User: The target is a DUF402 domain-containing protein from Bacillales.

Target sequence: MRNPLVVKVFKYGGKLHYEWTSAIIEHNDKYVTAYSIPGRKLIHHTKGKEFQYENYSFEFFPKNEWYTVCIDIEKSGEVQYYCNICMPPTFEDDRVNFVDLDIDIVNRSGTWEVIDEDEFEHNLKHFNYPQAIIEQAIQAKERLLKKIKNKEFPFDGFLEQSYQLLLDEKFLKL

Starting nanobody, numbered sequentially along the chain: QVQLVESGGGLVQAGGSLRLSCAASGSIKGFIFMGWYRQAPGKQRELVAAIDRRGRLSYADSVKGRFTLSRDNAKNTVYLQMNSLKPEDTAVYYCNVILDDDYWGQGTQVTVSS

Predicted starting complex, target first:
């Protein structure tokens, strides 16, 4: 029996945007980690669409930070990082919720870049982000870039190790 | 403001292959999904394959293992490699980009003869 985790992503102001179900790897005082297997479905509530994905993803939800981190693992074995700048994830039983703040930091093919800053500029006006939220999003971006540069946890290979453990079946003993 | 140009359709015998391409002209910054739908006569339009900005793929069950979607990021182009084609794959194939609105190409006919 897997330990399901329902992930819900909101736009600022409370509108449900994305939803999917992962399986919990670890839940402790500082973070939750989870994974998604091929065949998982994402519900895109804004567009009323449902998509079934073919890759593994491994996900990191820190409890008091303004970001999430995941990796997408392709059939080729290529690893891509995707980091969301967001309000701190909140946890309730088998659910995690977070408010997306638009800015992402990604690594595709070995190159790190910040994307969607123009989306952030649009949405802060459209959804009327409070100044404190704007400042936290910018500060979170800067802190995350520093963690990436210094290869601090979880950018030290932690999430890739979780994939290897799944393959070795040690992870399933949790 | 976004135009989608499809190519690569045609007539092919069962077991054969075709490669469709779809190039977007204009900005698709912020797109959610880009890919292909198809519609056979008398049927509803159905998703065939799509790719998101993260590069994650989605396929209809009926085409898994036979069709491969790929994206050329530099050219805003997606390709659909269709192998082991069956008469049931006969349809008009439409390129689609989901953005602030849904954008569609005019469609390209794929006909698979037995």
């Amino acid at each position: 029996m897997r330990n399901p985790l329902v992930v819900k992503v909101f736009k600022y102001g409370g509108k449900l945007h994305y939803e999917w179900t992962s399986a919990i790897i670890e839940h402790n005082d500082k973070y939750v980690t989870a994974y998604s297997i091929p065949g998982r479905k994402l519900i895109h509530h804004t567009k009323g669409k449902e998509f079934q994905y073919e890759n593994y993803s491994f996900e990191f939800f820190p409890k008091n930070e303004w970001y999430t981190v995941c990796i997408d693992i392709e059939k080729s074995g290529e690893v891509q990082y995707y980091c969301n700048i967001c309000m701190p994830p909140t946890f309730e039983d088998d659910r995690v919720n977070f408010v997306d703040l638009d800015i992402d930091i990604v690594n595709r093919s070995g190159t790190w870049e910040v994307i969607d800053e123009d989306e952030f500029e649009h949405n802060l006006k459209h959804f009327n982000y409070p100044q404190a939220i704007i400042e936290q999003a910018i500060q979170a971006k800067e802190r995350l870039l520093k963690k990436i540069k210094n290869k601090e946890f979880p950018f030290d290979g932690f999430l890739e190790q979780s994939y290897q453990l799944l393959l070795d079946e040690k992870f399933l003993k949790l | 403001q976004v135009q989608l140009v499809e190519s690569g359709g045609g007539l092919v015998q069962a077991g054969g292959s075709l490669r469709l391409s779809c190039a977007a002209s204009g900005s698709i910054k912020g797109f959610i999904f880009m890919g292909w739908y198809r519609q056979a006569p008398g049927k509803q339009r159905e998703l065939v394959a799509a790719i998101d900005r993260r590069g994650r793929l989605s396929y209809a069950d009926s085409v898994k293992g036979r069709f491969t979607l790929s994206r050329d990021n530099a050219k805003n182009t997606v390709y659909l490699q269709m192998n082991s084609l069956k008469p049931e794959d006969t349809a008009v194939y439409y390129c689609n980009v989901i953005l602030d609105d849904d954008y569609w190409g005019q469609g390209t006919q794929v006909t698979v003869s037995s």

None of these binders has been made or tested, so every structure and binding effect here is a prediction.

What does D102E do in the first trial?

Advisor: It is expected to reduce affinity. The binder's Asp102, in CDR3, only grazes the target's Lys49. Glutamate keeps the charge and adds one carbon, yet the variant cannot be placed reliably on the target. So faint a contact does not explain the loss, and the starting design remains the parent.

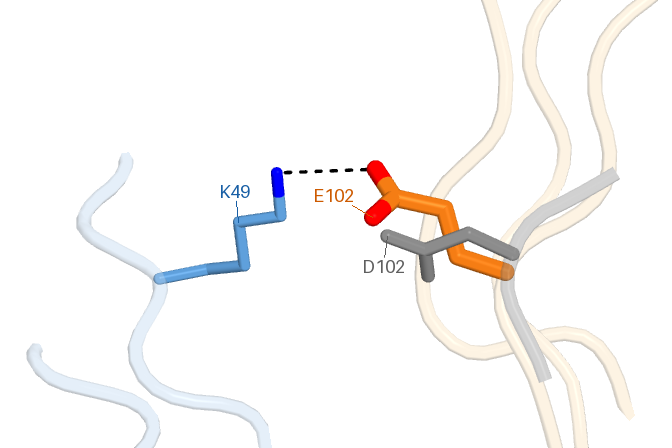
D102E beside the target's Lys49, with the old side chain in gray, the new one in orange and target residues in blue. Dashes in these pictures mark polar contacts in a single prediction; some don't hold up in repeat predictions, and the text doesn't count them.

User: What about R53S/S58A/L99M?

Advisor: Together they are predicted to be neutral, so the parent is unchanged. In CDR2, Arg53 gives up its salt bridge to the target's Asp116, and serine just brushes Arg108. Ala58 still rests on the target's Phe51 but lacks serine's hydrogen bond to the Gln52 backbone. In CDR3, Met99 keeps the backbone hydrogen bond to the target's Lys47.

New contacts elsewhere may offset the losses: the binder's Asp52 and Arg54 pack against Tyr53 and Cys70 respectively, and its Asp102 forms a salt bridge with Lys47.

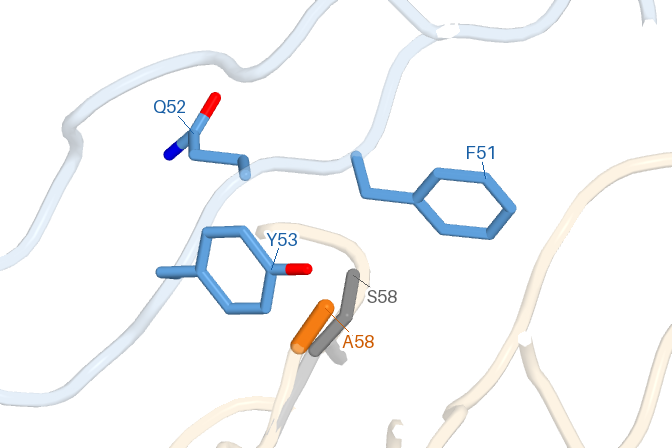
S58A with the target's Phe51, Gln52 and Tyr53.

User: And S58A by itself?

Advisor: That variant is expected to be a weaker binder and is set aside. Ser58 touches the target's Phe51 and hydrogen-bonds to the Gln52 backbone, and with alanine the binding mode becomes uncertain. In this parent, the hydroxyl may help hold CDR2 against the target's strand.

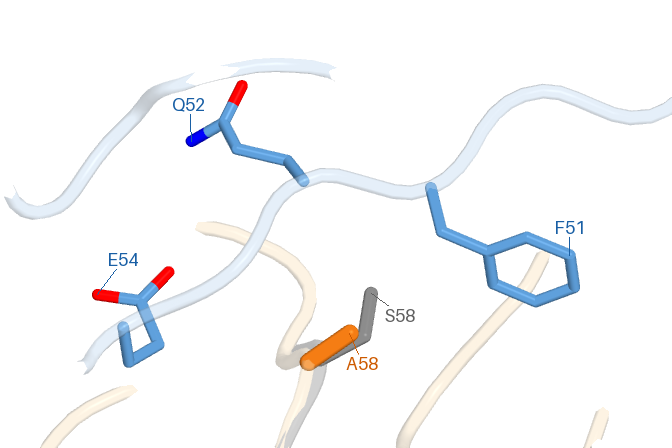
S58A with the target's Phe51, Gln52 and Glu54.

User: How does R54W fare?

Advisor: It brings a large predicted loss. Arg54 in CDR2 forms a salt bridge with the target's Asp72 and lies against Tyr82. Tryptophan could in principle pack on a tyrosine, but it has no charge to offer the aspartate, and no dependable complex emerges.

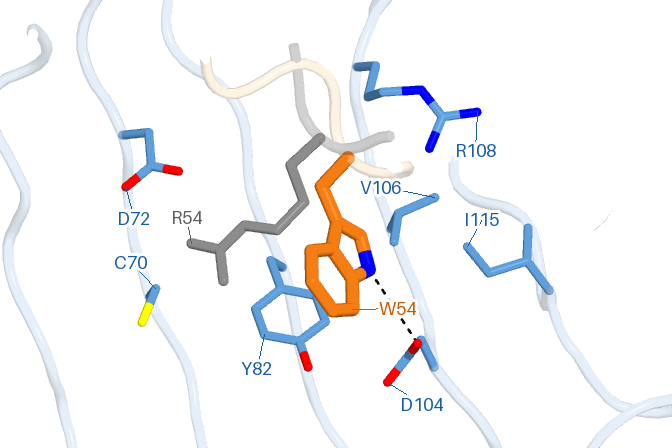
R54W among target residues including Cys70, Asp72, Tyr82 and Arg108.

User: What happens with F33L?

Advisor: The edit is computed to be unfavorable. Phe33 in CDR1 sits against two of the target's rings, Phe51 and Tyr53. Leucine is hydrophobic too, but it is smaller and not flat, so it probably fits that aromatic patch less well. Its placement is unresolved.

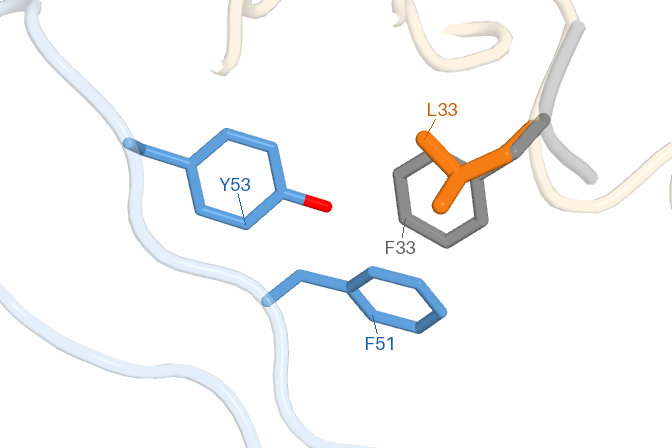
F33L beside the target's Phe51 and Tyr53.

User: What does I32M/L99M/D100E give?

Advisor: This combination is expected to enhance affinity, and it becomes the parent. In CDR1, Ile32 packed against the target's His44 and Lys47, while Met32 keeps only His44. In CDR3, positions 99 and 100 both retain their hydrogen bonds to Lys47, which come from the backbone and need no particular side chain.

The added contacts lie elsewhere. The binder's Phe33 now also reaches Leu42 and His44, and its Arg56 hydrogen-bonds to Tyr53. The loops may be settling more closely, but no single edit can be credited.

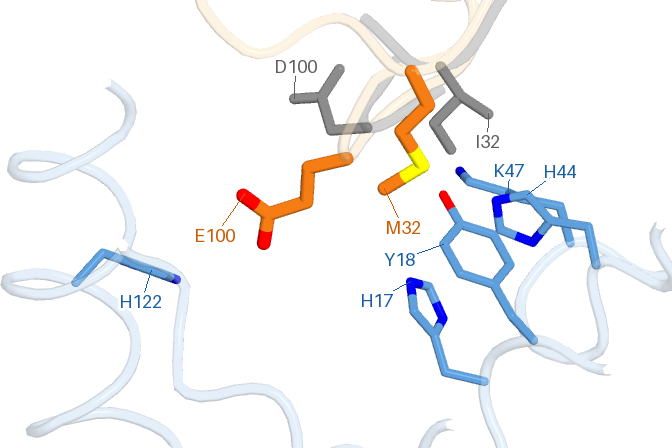
I32M and D100E with the target's His17, Tyr18, His44, Lys47 and His122.

User: What does S58V do to this parent?

Advisor: It is predicted to be strongly deleterious. Ser58 now packs against the target's Phe51 and Gln52 and still hydrogen-bonds to the latter's backbone. Valine removes the hydroxyl and adds a branch close to the main chain, which may crowd the strand. The variant finds no convincing fit.

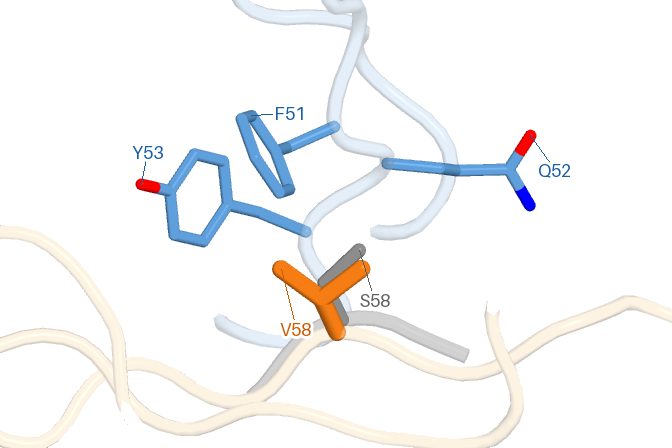
S58V against the target's Phe51, Gln52 and Tyr53.

User: And F33L/R56Q/M99A?

Advisor: Affinity is expected to fall sharply, and the complex is poorly defined. Phe33 had been touching the target's Leu42, His44, Phe51 and Tyr53. Arg56 in CDR2 hydrogen-bonded to Tyr53 and packed against it, Asn55 and Asp72, while Met99 bonded to Lys47 through its backbone.

Glutamine would remove a possible repulsion between Arg56 and the target's Arg40, but any such relief is not enough. F33L was already unfavorable alone, so it may contribute, though the three effects cannot be separated.

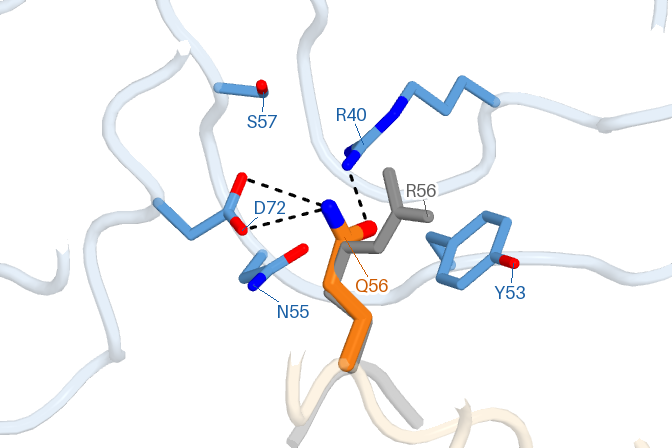
R56Q with the target's Arg40, Tyr53, Asn55, Ser57 and Asp72.

User: How does S58A fare now that the parent carries I32M/L99M/D100E?

Advisor: Here it is predicted to be beneficial, and it is carried forward. Ala58 loses the hydrogen bond to the target's Gln52 backbone, but keeps Phe51 and Gln52 as neighbors and adds Tyr53. A small methyl group may let CDR2 lie closer than valine would.

The same edit was unfavorable in the starting design, so its value depends on the surrounding sequence. The contacts do not fully explain the reversal.

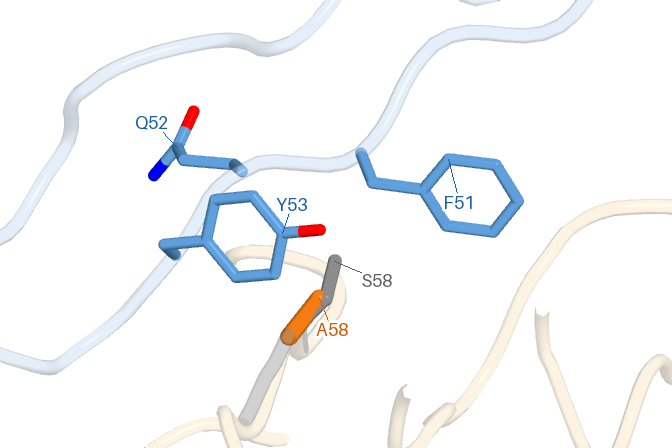
S58A with the target's Phe51, Gln52 and Tyr53.

User: What about D101Q?

Advisor: The result is a predicted loss, so Asp101 stays. At this CDR3 position, both aspartate and glutamine make only a glancing contact with the target's Lys47. Removing a negative charge near a lysine could matter, but the contacts show no clear cause.

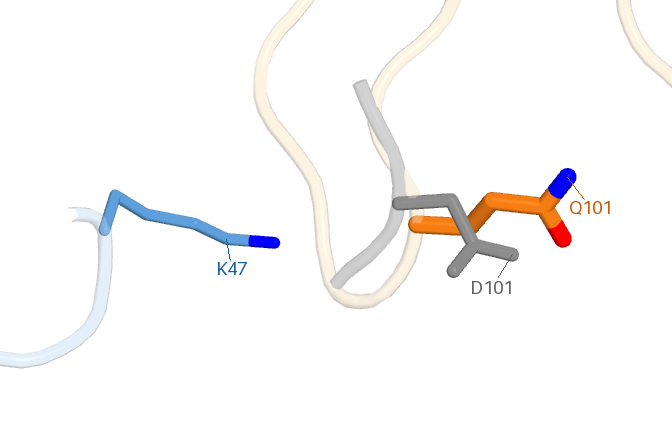
D101Q near the target's Lys47.

User: What does R54F do?

Advisor: It is expected to make a much weaker binder, with no well-defined position on the target. Like tryptophan, phenylalanine offers a ring to the target's Tyr82 but cannot replace the salt bridge from Arg54 to Asp72.

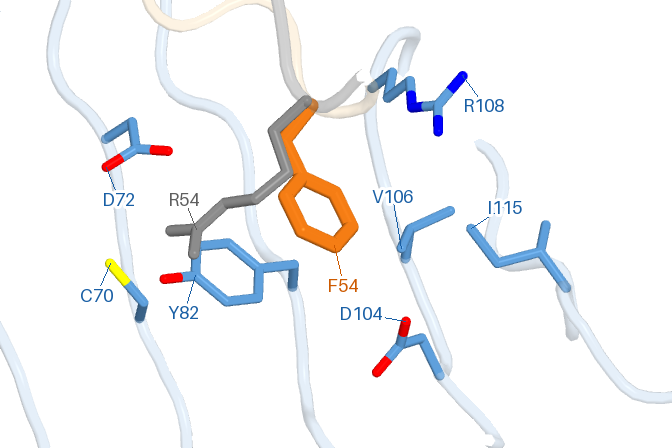
R54F among target residues including Cys70, Asp72, Tyr82 and Arg108.

User: And A50G/L57K/Y59G?

Advisor: These CDR2 edits are computed to be highly unfavorable together. Ala50 packs against the target's Phe51. Leu57 and Tyr59 pair backbone to backbone with Glu54 and Gln52 respectively, as strands do in a sheet, and Tyr59 also leans on Glu54.

Two glycines remove packing surface and add flexibility, which could loosen that pairing. The variant cannot be positioned with confidence, and no one edit is isolated as the cause.

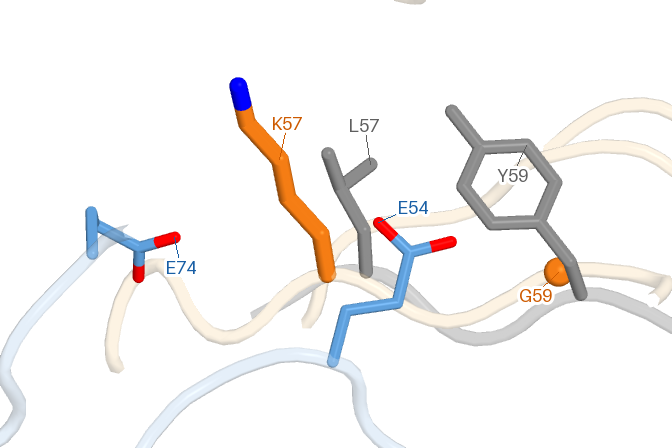
L57K and Y59G with the target's Glu54 and Glu74.

User: How does R54S compare with the parent?

Advisor: It is expected to reduce affinity greatly, again leaving the complex uncertain. Serine is small and polar, so excess bulk cannot be the explanation for every loss at this position. All three replacements lack arginine's long reach and positive charge, which points to the salt bridge with the target's Asp72, perhaps helped by packing on Tyr82.

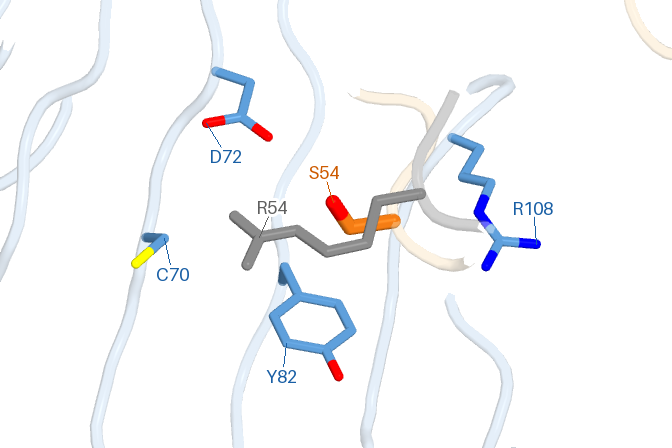
R54S with the target's Cys70, Asp72, Tyr82 and Arg108.

User: What happens with D52N?

Advisor: A large loss is predicted, with no reliable binding mode. Asp52 in CDR2 hydrogen-bonds to the target's Tyr53 and packs against it. Asparagine has nearly the same shape, but it is uncharged and a weaker hydrogen-bond acceptor. The carboxylate may be needed for the tyrosine hydroxyl, or to steady a loop rich in arginines.

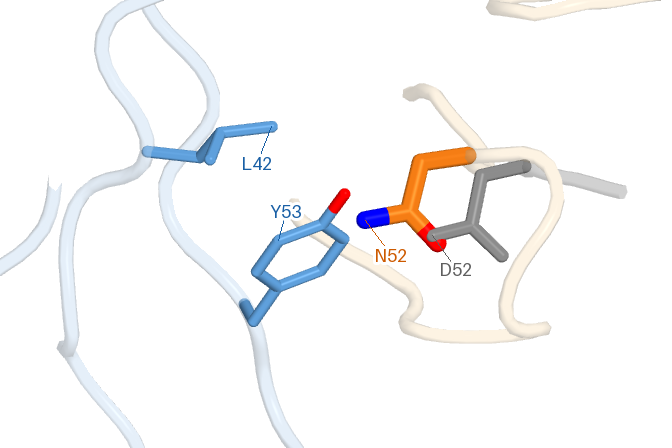
D52N, laid onto the parent's pose, with the target's Leu42 and Tyr53.

User: What about Y59D?

Advisor: That is predicted to be severely deleterious. Tyr59 pairs with the backbone of the target's Gln52 and packs against Glu54. Aspartate would strip away the ring and put a negative charge beside that glutamate. It also favors strands less, and any of these could explain why the fit becomes doubtful.

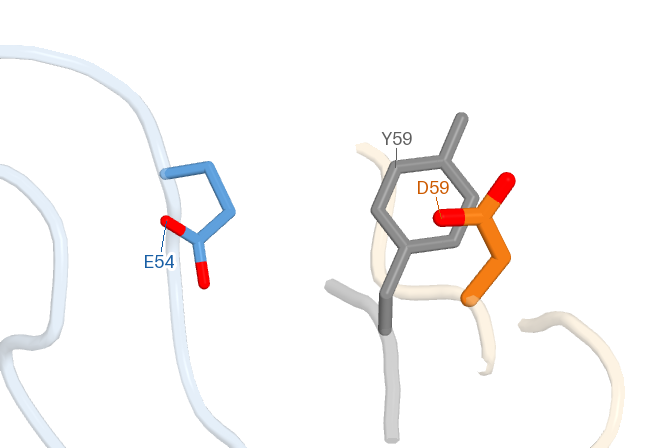
Y59D beside the target's Glu54.

User: What does K29R/R54S/D102S give?

Advisor: The variant is expected to be a far weaker binder and has no settled placement. In the parent, Lys29 in CDR1 only skims the target's Asp118, Arg54 pairs with Asp72, and Asp102 packs against Lys47 and forms a salt bridge with it. The serines remove both of those charge pairs. R54S alone gave a large predicted loss, so this says little about the other two edits.

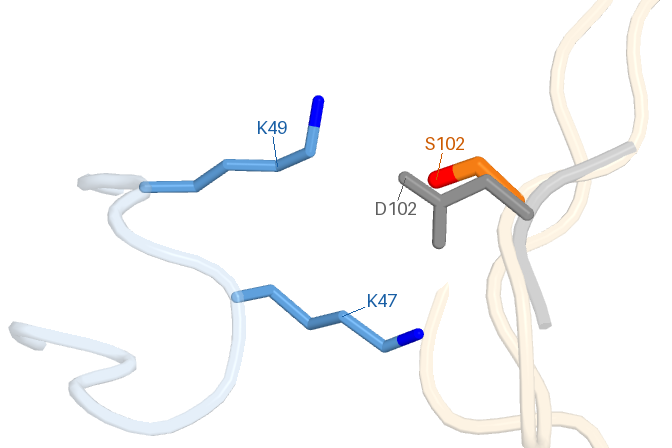
D102S, laid onto the parent's pose, with the target's Lys47 and Lys49.

User: And M32E?

Advisor: It brings a large predicted gain and becomes the parent. Met32 simply packed against the target's His17 and His44. Glu32 keeps the packing on His44 and hydrogen-bonds to His17, Tyr18 and His44. These residues can all donate hydrogen bonds, so a carboxylate on a chain of similar length probably suits them better than methionine does.

Nearby, the binder's Phe33 picks up Tyr18, while its framework Tyr37 packs against Lys49 and its Asn96 hydrogen-bonds to that lysine. The target's Lys47 loses its bond to the Met99 backbone and its salt bridge with Asp102, which now pairs with Lys49.

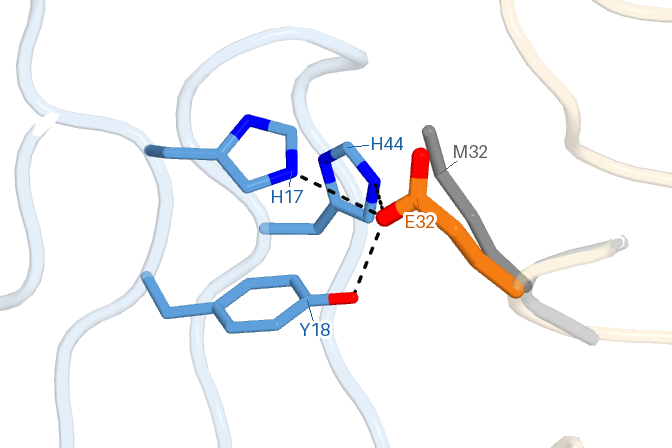
M32E with the target's His17, Tyr18 and His44.

User: Which design is best overall?

Advisor: It is the one carrying I32E/S58A/L99M/D100E relative to the start. It is expected to be a much stronger binder, and its interface is modelled with confidence.

Its sequence is: QVQLVESGGGLVQAGGSLRLSCAASGSIKGFEFMGWYRQAPGKQRELVAAIDRRGRLAYADSVKGRFTLSRDNAKNTVYLQMNSLKPEDTAVYYCNVIMEDDYWGQGTQVTVSS

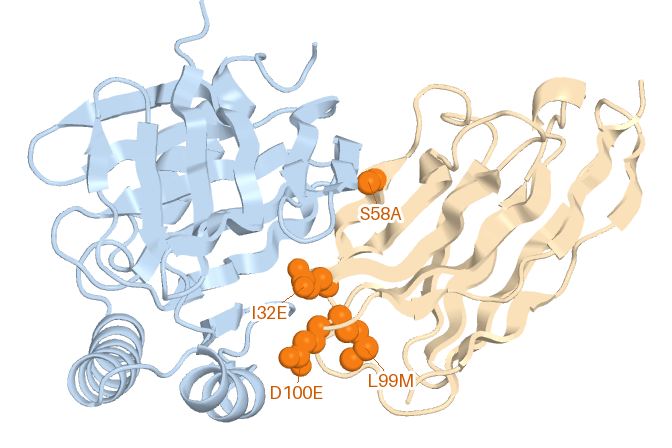
The whole final complex, with the target in pale blue, the binder in pale orange and the side chains that differ from the start as orange spheres.

User: What does this target want from a binder?

Advisor: In CDR1, the predictions favor glutamate at 32, facing the target's His17, Tyr18 and His44, and phenylalanine at 33, on the patch around Phe51 and Tyr53. In CDR2, they favor aspartate at 52 for the target's Tyr53, arginine at 54 for Asp72, and tyrosine at 59, in a stretch that pairs with the backbone of Gln52 and Glu54. Position 58 seems to need a small side chain, with the choice of alanine or serine depending on the rest of the binder.

In CDR3, they favor keeping Asp101 and Asp102 near the target's Lys47 and Lys49, although the reasons are less clear. Met99 and Glu100 were never tried individually.

They argue against uncharged replacements at 52 or 54, leucine at 33, valine at 58 and aspartate at 59. Even conservative edits such as D52N and D102E are predicted to cost affinity, so chemical similarity alone is a poor guide here.